# Redesigning a minibinder for a phosphotyrosine protein phosphatase I domain-containing protein

The target was a phosphotyrosine protein phosphatase I domain-containing protein from unclassified Eubacteriales.

Target sequence: MSILFVCTGNTCRSPMAEVFAKDIILKKDMDYIVYSRGLNVYNLGSATKEAQEVIEEYGLELINHRSMQITKEDITKADIILTMTVEHKNYILKIYKEESDKVYTLKEYAECEKNNLDILDPYGYEIPIYRKCAKEIKKYVEMVVEKLDSYRQ

Starting binder: SKLQLERRPLRLFVKMSRRDLRRFVKRNPKVAQQNSQLAQQIDQQLEQVLQQFDQNVGLSDQQERQFLRTAKRATQGTMRKLRRLKRKARQ

Here is the predicted structure of the unmutated complex.
């Protein structure tokens, strides 16, 4: 089974979500494929230095991440697509309406809140904002993985 | 309601599990053929759970809780069988 995380640039939020999910899935010995993409990616760029630093504080690495533009193949092959915002979700659904059953925001799929379904974009801010963002992403990624784990037990 | 927040994710997981089985069969035709009864049983059980979601609408909260417990248990049992089938490809 596969999980695809999506944000705009694939340099901050979705790479952090990918790394957190991969770590938890490995520790739980779950047979899942995890990756991330961006909706508007110009180049194969690195994650932001702030994202890399914050992820290293968790004992994880983001140095080898390269931003990738989302493709139709990515959308079709993924089993679950988790976006960082409602705006990201609506953008995908406008173009790929036949895939609507598998596209959710991260917070929506975790089912913690009916409102406030967005992960704030930390781009252009300092390390403390990135830490808050990473903590929030990690929380909801853990909830998603725990939910999936409960269905297979 | 809180119960609806549990219903949608479980239904999606059952759909995903059927797709996962179909991909496994396509990628492992010899193992699937040698274990065709187990593979067919898994698919039929997942389809039955999906049919139960379609048939069990408009339930009271008490009925919904019982339905979701039953559907979750059936899904968990079927997932154990799917893991057993997948292990045969590694042997």
């Amino acid at each position: 089974m596969s999980i695809l995380f999506v944000c705009t640039g694939n340099t901050c939020r979705s790479p952090m979500a990918e790394v957190f999910a991969k770590d938890i899935i490995l520790k739980k010995d779950m047979d899942y494929i995890v990756y991330s993409r961006g909706l508007n990616v110009y180049n194969l760029g690195s994650a932001t230095k702030e994202a890399q630093e914050v992820i290293e504080e968790y004992g994880l690495e983001l140095i080898n991440h390269r931003s990738m533009q989302i493709t139709k193949e990515d959308i079709t092959k993924a089993d679950i697509i988790l976006t960082m915002t409602v705006e990201h979700k609506n953008y995908i659904l406008k173009i790929y309406k036949e895939e609507s059953d598998k596209v959710y925001t991260l917070k929506e799929y975790a089912e913690c809140e009916k409102n406030n379904l967005d992960i704030l974009d930390p781009y252009g801010y300092e390390i403390p904002i990135y830490r808050k963002c990473a903590k929030e992403i990690k929380k909801y990624v853990e909830m998603v993985v725990e939910k999936l784990d409960s269905y297979r037990q | 309601s809180k119960l609806q927040l549990e219903r949608r994710p479980l239904r999606l997981f059952v759909k995903m599990s059927r797709r996962d089985l179909r991909r496994f069969v396509k990628r492992n035709p010899k193992v699937a053929q040698q274990n065709s009864q187990l593979a067919q049983q898994i698919d039929q059980q997942l389809e039955q759970v999906l049919q139960q979601f379609d048939q069990n609408v408009g339930l009271s909260d008490q009925q919904e809780r019982q339905f979701l417990r039953t559907a979750k248990r059936a899904t968990q049992g079927t997932m154990r069988k799917l893991r057993r089938l997948k292990r045969k490809a590694r042997q």

All structures described here, and every gain, loss or neutral result, were computed rather than measured.

## M79W and R83S

The starting binder served as the first working design. In its fourth helix, M79 packed against target R152 and R83 hydrogen-bonded to that residue's backbone. With M79W and R83S, the design was far less likely to bind, by the model. No reliable pose emerged, so the fault could lie with the bulky tryptophan, the short serine or both.

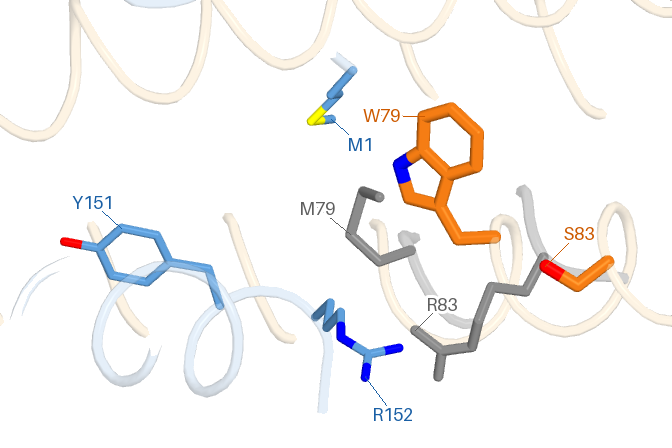
M79W and R83S are laid onto the earlier pose near target M1, Y151 and R152, with old side chains gray, new ones orange and target residues blue. In every panel, a dashed line is a polar contact in that particular model; the discussion ignores those that don't recur across predictions.

## R8E and K72R

R8, in the binder's first helix, formed a salt bridge with target E108, while K72, in the fourth, lay against target S150. Together, R8E and K72R were predicted to weaken binding. E8 only grazed target Y104, and R72 only grazed target Y151. Reversing the charge near E108 removed the salt bridge, which may have contributed.

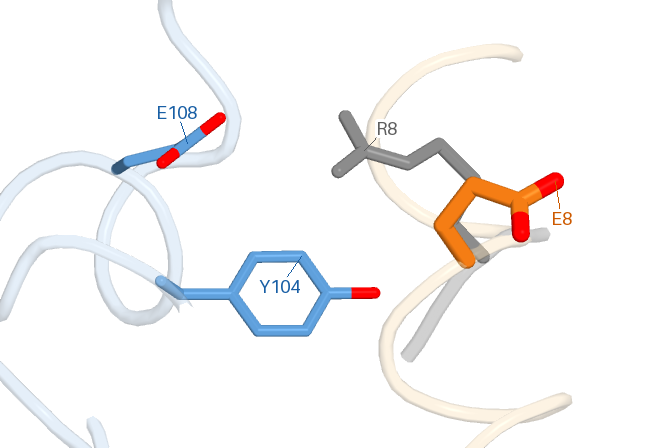
R8E is shown with target Y104 and E108.

## E6Q and L12Y

In the first helix, E6 made a backbone hydrogen bond with target E111 despite their like charges, and L12 packed on target K102 and Y104. The design with E6Q and L12Y underperformed in silico. Q6 reached target C112 and hydrogen-bonded to K147, while Y12 left Y104 and hydrogen-bonded to the backbone of target D79. These new bonds apparently did not repay the rearrangement.

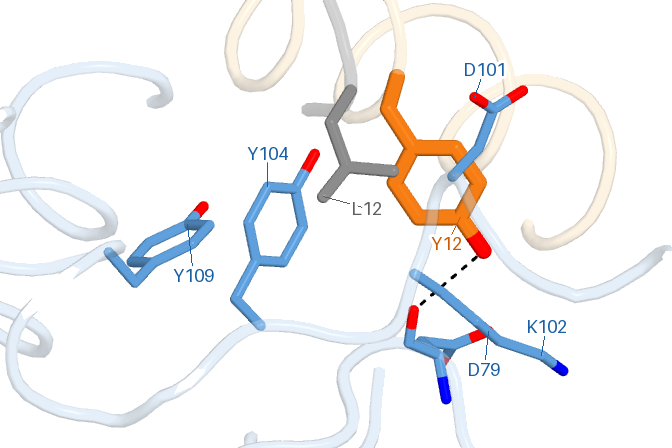
L12Y is shown with target D79, D101, K102, Y104 and Y109.

## L5F and L10V

Binder L5 rested on target E111, and binder L10 on target Y151. L5F with L10V was predicted to destabilize the complex severely. The model found no convincing placement. Valine is shorter than leucine and less suited to a helix, and phenylalanine needs more room, but neither explanation was tested alone.

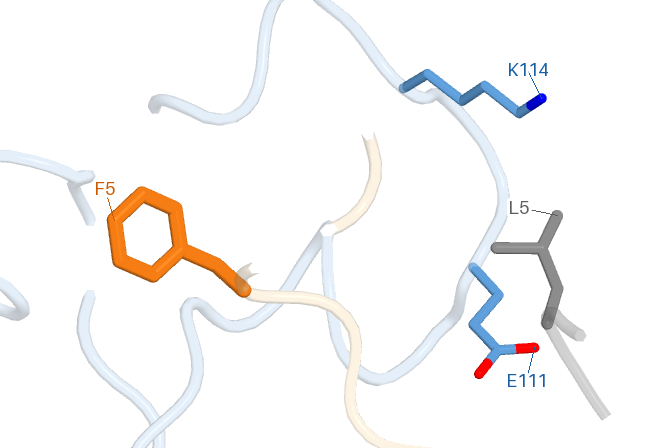
L5F is laid onto the earlier pose beside target E111 and K114.

## L5H and R8M

L5H replaced the leucine lying on target E111, and R8M replaced the arginine paired with target E108. Predicted binding weakened. H5 touched target E111 and C112 and made a backbone hydrogen bond with K147, while M8 packed on target Y104, E108 and Y109. The salt bridge was gone, but the broader packing left the decline without a clear explanation.

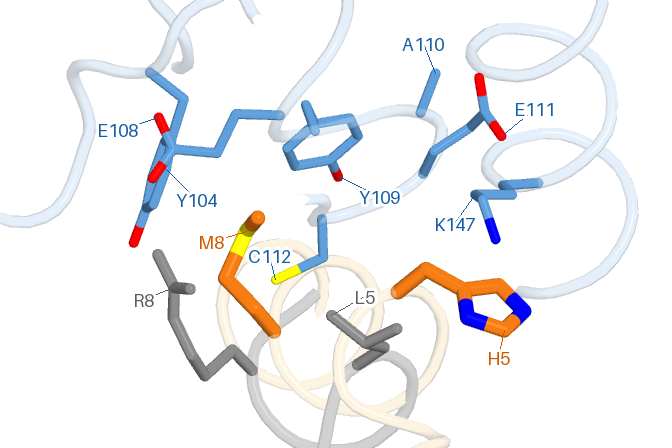
R8M and L5H are shown with target Y104, E108, Y109, E111, C112 and K147.

## L12M and R83F

L12M altered the side chain against target K102 and Y104, and R83F altered the one bonded to the backbone of target R152. This design underperformed badly in silico. M12 kept leucine's partners, whereas F83 made no lasting contact. Phenylalanine's side chain cannot donate a hydrogen bond, so suspicion fell on position 83.

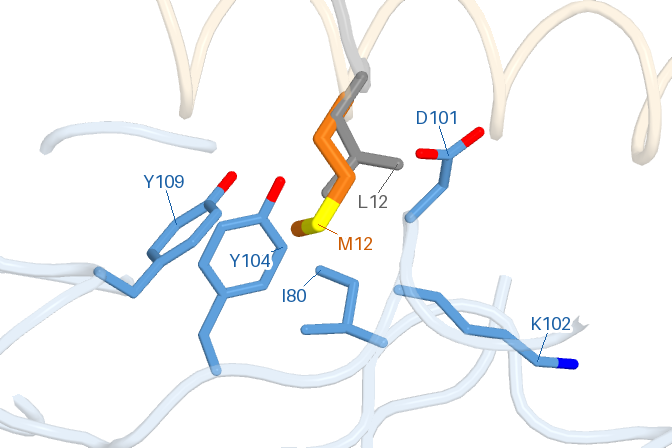
L12M is shown with target I80, D101, K102, Y104 and Y109.

## S17T and K72Q

Binder S17 lightly brushed target M1, and binder K72 packed on target S150. The model rated the S17T and K72Q design less likely to bind. T17 settled against M1, but Q72 made little contact. Nearby, binder Q76 lost its packing on target Y151 and binder R80 its bond to target Q153, suggesting a loosened fourth helix.

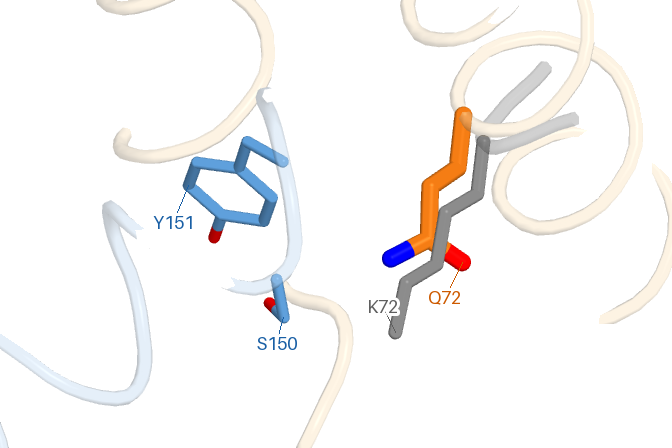
K72Q is shown with target S150 and Y151.

## P9G and D20S

In the first helix, P9 packed on target Y109 and D20 on target M1. P9G and D20S were predicted to destabilize the complex. Both smaller residues only skimmed the target. Lost packing was a plausible cause, and glycine may also have made the helix more flexible.

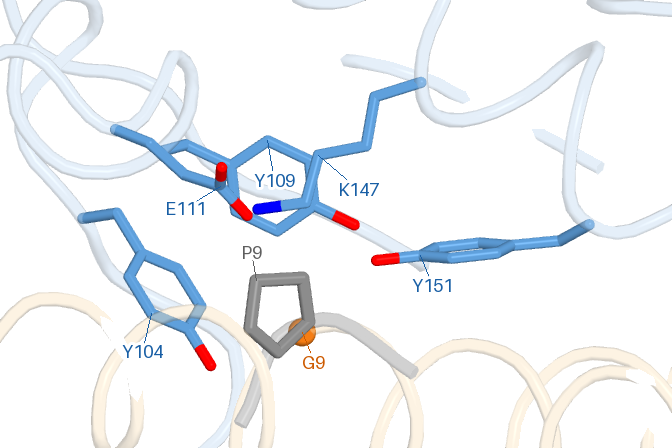
P9G is shown with target Y104, Y109, E111, K147 and Y151.

## E6K and S17E

E6K reversed the charge of the residue bonded to target E111, and S17E lengthened the one near target M1. The pair underperformed in silico. E17 packed on M1, but K6 formed no salt bridge and scarcely reached E111. Placing opposite charges near each other was apparently not enough.

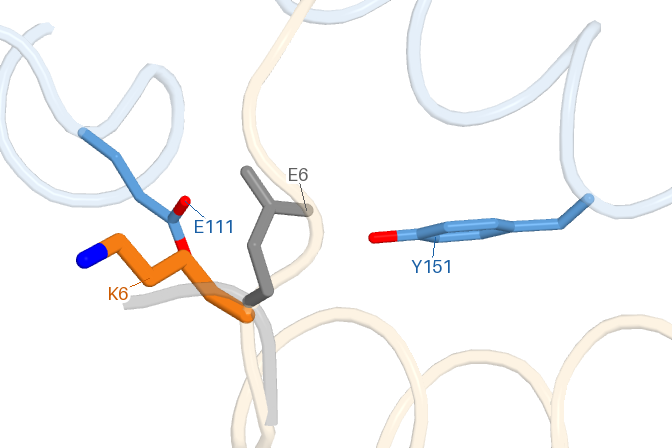
E6K is shown with target E111 and Y151.

## E6I and R80K

Binder E6 was bonded to target E111, and binder R80 to the backbone of target Q153. E6I with R80K left predicted binding about the same, and the working design was retained. Both new side chains made only glancing contact. The lost bonds may have been dispensable, or relief of the repulsion with E111 may have offset them.

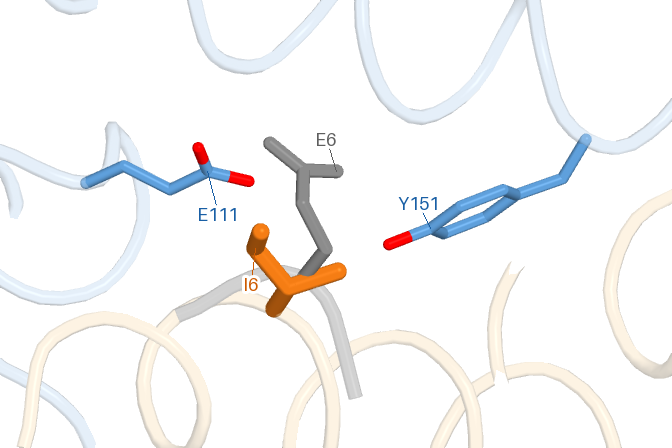
E6I is shown with target E111 and Y151.

## D20G and R83I

D20G removed the side chain resting on target M1, while R83I replaced the arginine bonded to target R152. By the model, binding became much less likely, and no dependable pose was found. Every replacement of R83 had now accompanied a large predicted loss. This suggested that its hydrogen bond mattered, although the position was never changed alone.

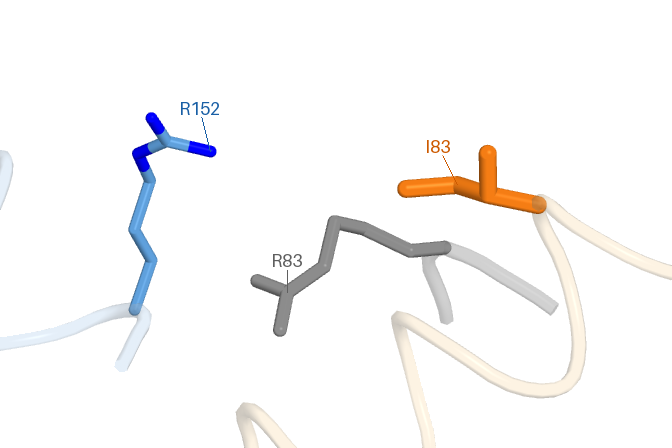
R83I is laid onto the earlier pose beside target R152.

## E6Y and L10I

E6Y put an aromatic ring at the position bonded to target E111, and L10I reshaped the side chain on target Y151. These changes were predicted to weaken binding. Y6 hydrogen-bonded to E111's backbone and packed on target C112, while I10 stayed on Y151. The contacts did not explain the result, though isoleucine, like valine, branches near the backbone and may have fitted less well.

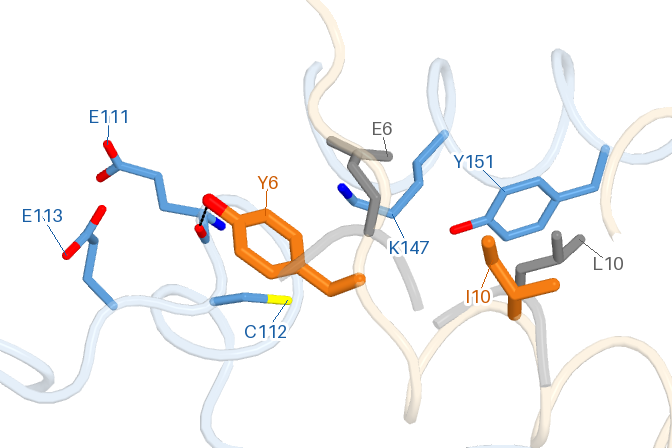
E6Y and L10I are shown with target E111, C112, E113, K147 and Y151.

## E6Q and L12V

E6Q again neutralized the charge beside target E111, now with L12V shortening the side chain on target K102 and Y104. The complex was predicted to be less stable. Q6 hydrogen-bonded to target K147, and V12 traded K102 for Y109. Larger, smaller and similarly sized replacements had all appeared in poorer designs, hinting that leucine's particular shape suited position 12.

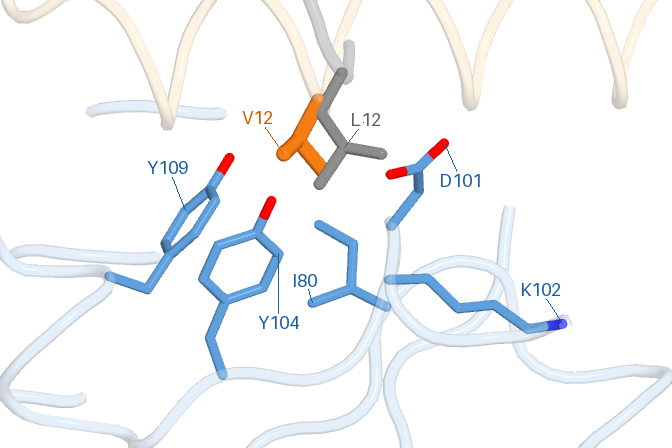
L12V is shown with target I80, D101, K102, Y104 and Y109.

## R19I and M79D

Binder R19 formed a salt bridge with target D79, and binder M79 packed on target R152. R19I with M79D underperformed in silico. I19 lost steady contact, while the binder's new D79 touched R152 without forming a salt bridge. One charge pair was lost and none gained, which probably contributed.

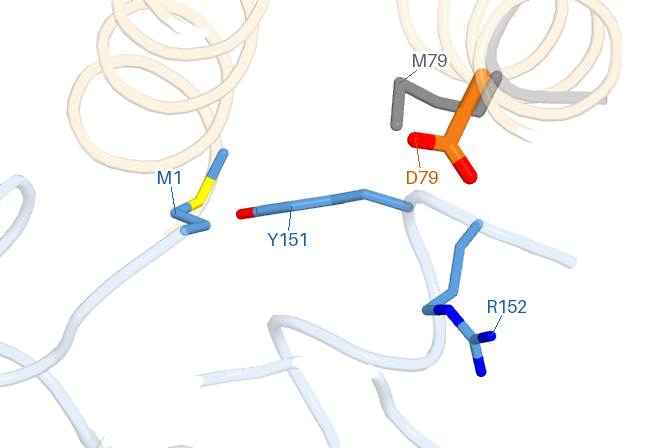
Binder M79D is shown with target M1, Y151 and R152.

## P9M and Q76R

Binder P9 touched target Y109, while binder Q76 hydrogen-bonded to the backbone of target S150 and packed on Y151 and Q153. P9M and Q76R were predicted to strengthen binding, and both entered the working design. R76 kept glutamine's contacts, and M9 spread across target Y104, Y109, C112 and K147.

Methionine's flexible, nonpolar side chain probably filled space that proline could not, while restoring a backbone hydrogen-bond donor to the helix. R76 may also have helped. The gain came despite the loss of binder R8's salt bridge, so that pairing was not essential.

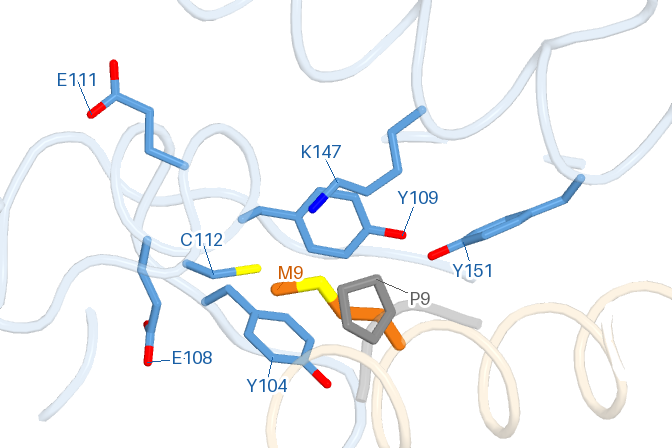
P9M is shown with target Y104, E108, Y109, E111, C112, K147 and Y151.

## D20Y and K72L

In the updated working design, D20 packed on target M1 and K72 on target Y151. The design with D20Y and K72L outperformed it in silico, and both changes were carried forward. Y20 stayed on M1 and also packed against and hydrogen-bonded to target D31, a reach that serine and glycine lack. L72 remained on Y151, where a nonpolar side chain plausibly suited the ring. Either change could have supplied the benefit.

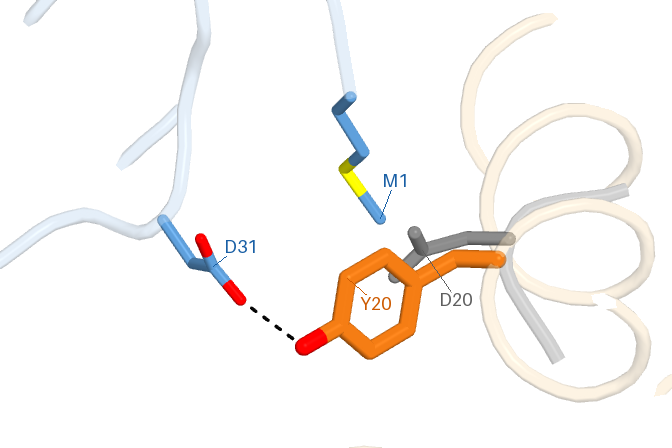
D20Y is shown with target M1 and D31.

## L12I and F13M

In the first helix, L12 now lay on target K102, and F13 packed on target M1 and Y151. L12I with F13M was predicted to weaken binding drastically, and the working design stayed as it was. No trustworthy pose remained to inspect. Losing the aromatic ring, adding a branch near the backbone, or both may have spoiled the fit.

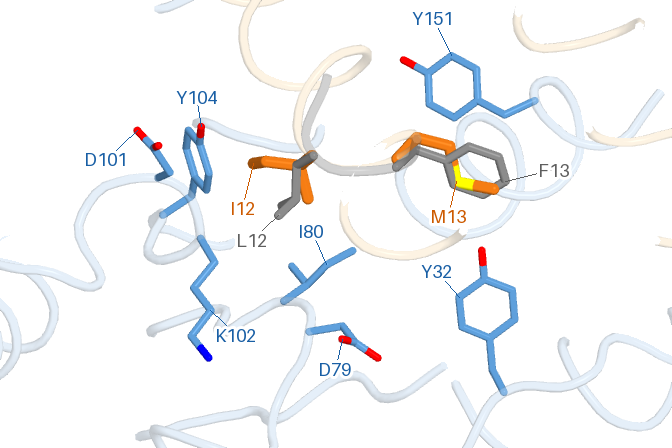
F13M and L12I are shown with target Y32, D79, I80, D101, K102, Y104 and Y151.

## The final design

The best design carried P9M, D20Y, K72L and Q76R. It far outperformed the starting binder in silico, and its interface was predicted with confidence.

Final binder: SKLQLERRMLRLFVKMSRRYLRRFVKRNPKVAQQNSQLAQQIDQQLEQVLQQFDQNVGLSDQQERQFLRTALRATRGTMRKLRRLKRKARQ

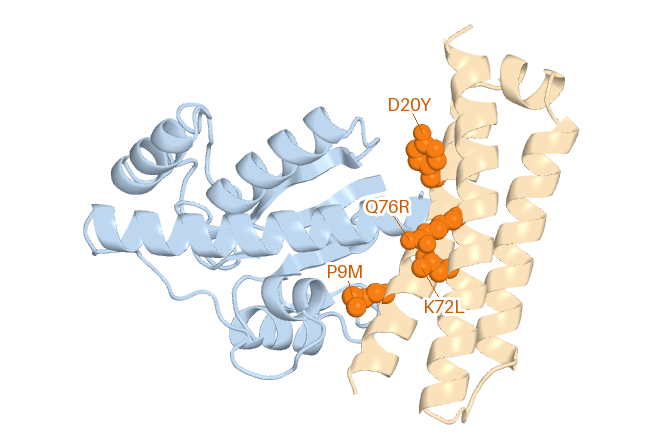
The final complex is shown with the target pale blue, the binder pale orange and the changed side chains as orange spheres.

## What the target wants from a binder

The predictions favored a first helix with well-fitted nonpolar side chains: M9 across target Y104 and Y109, L10 on Y151, L12 on K102, and F13 on M1 and Y151. Binder M16, never varied, packed on target M1, Y32, D79 and I80. Polar contacts bordered this surface, with binder K15 and R19 pairing with target D101 and D79, and binder Y20 bonding to target D31.

In the fourth helix, the predictions favored L72 on target Y151, M79 on target R152, and long hydrogen-bond donors facing the target's C-terminal backbone. Binder R76, R80 and R83 bonded there to S150, Q153 and R152, respectively. Of these, R83 appeared especially important, whereas position 80 tolerated lysine in the pairing tried.

The predictions argued against replacing R83 or F13, putting valine or isoleucine at positions 10 and 12, shrinking positions 9 and 20, and giving up R19's salt bridge. Because every change came with a partner, these preferences remain inferences.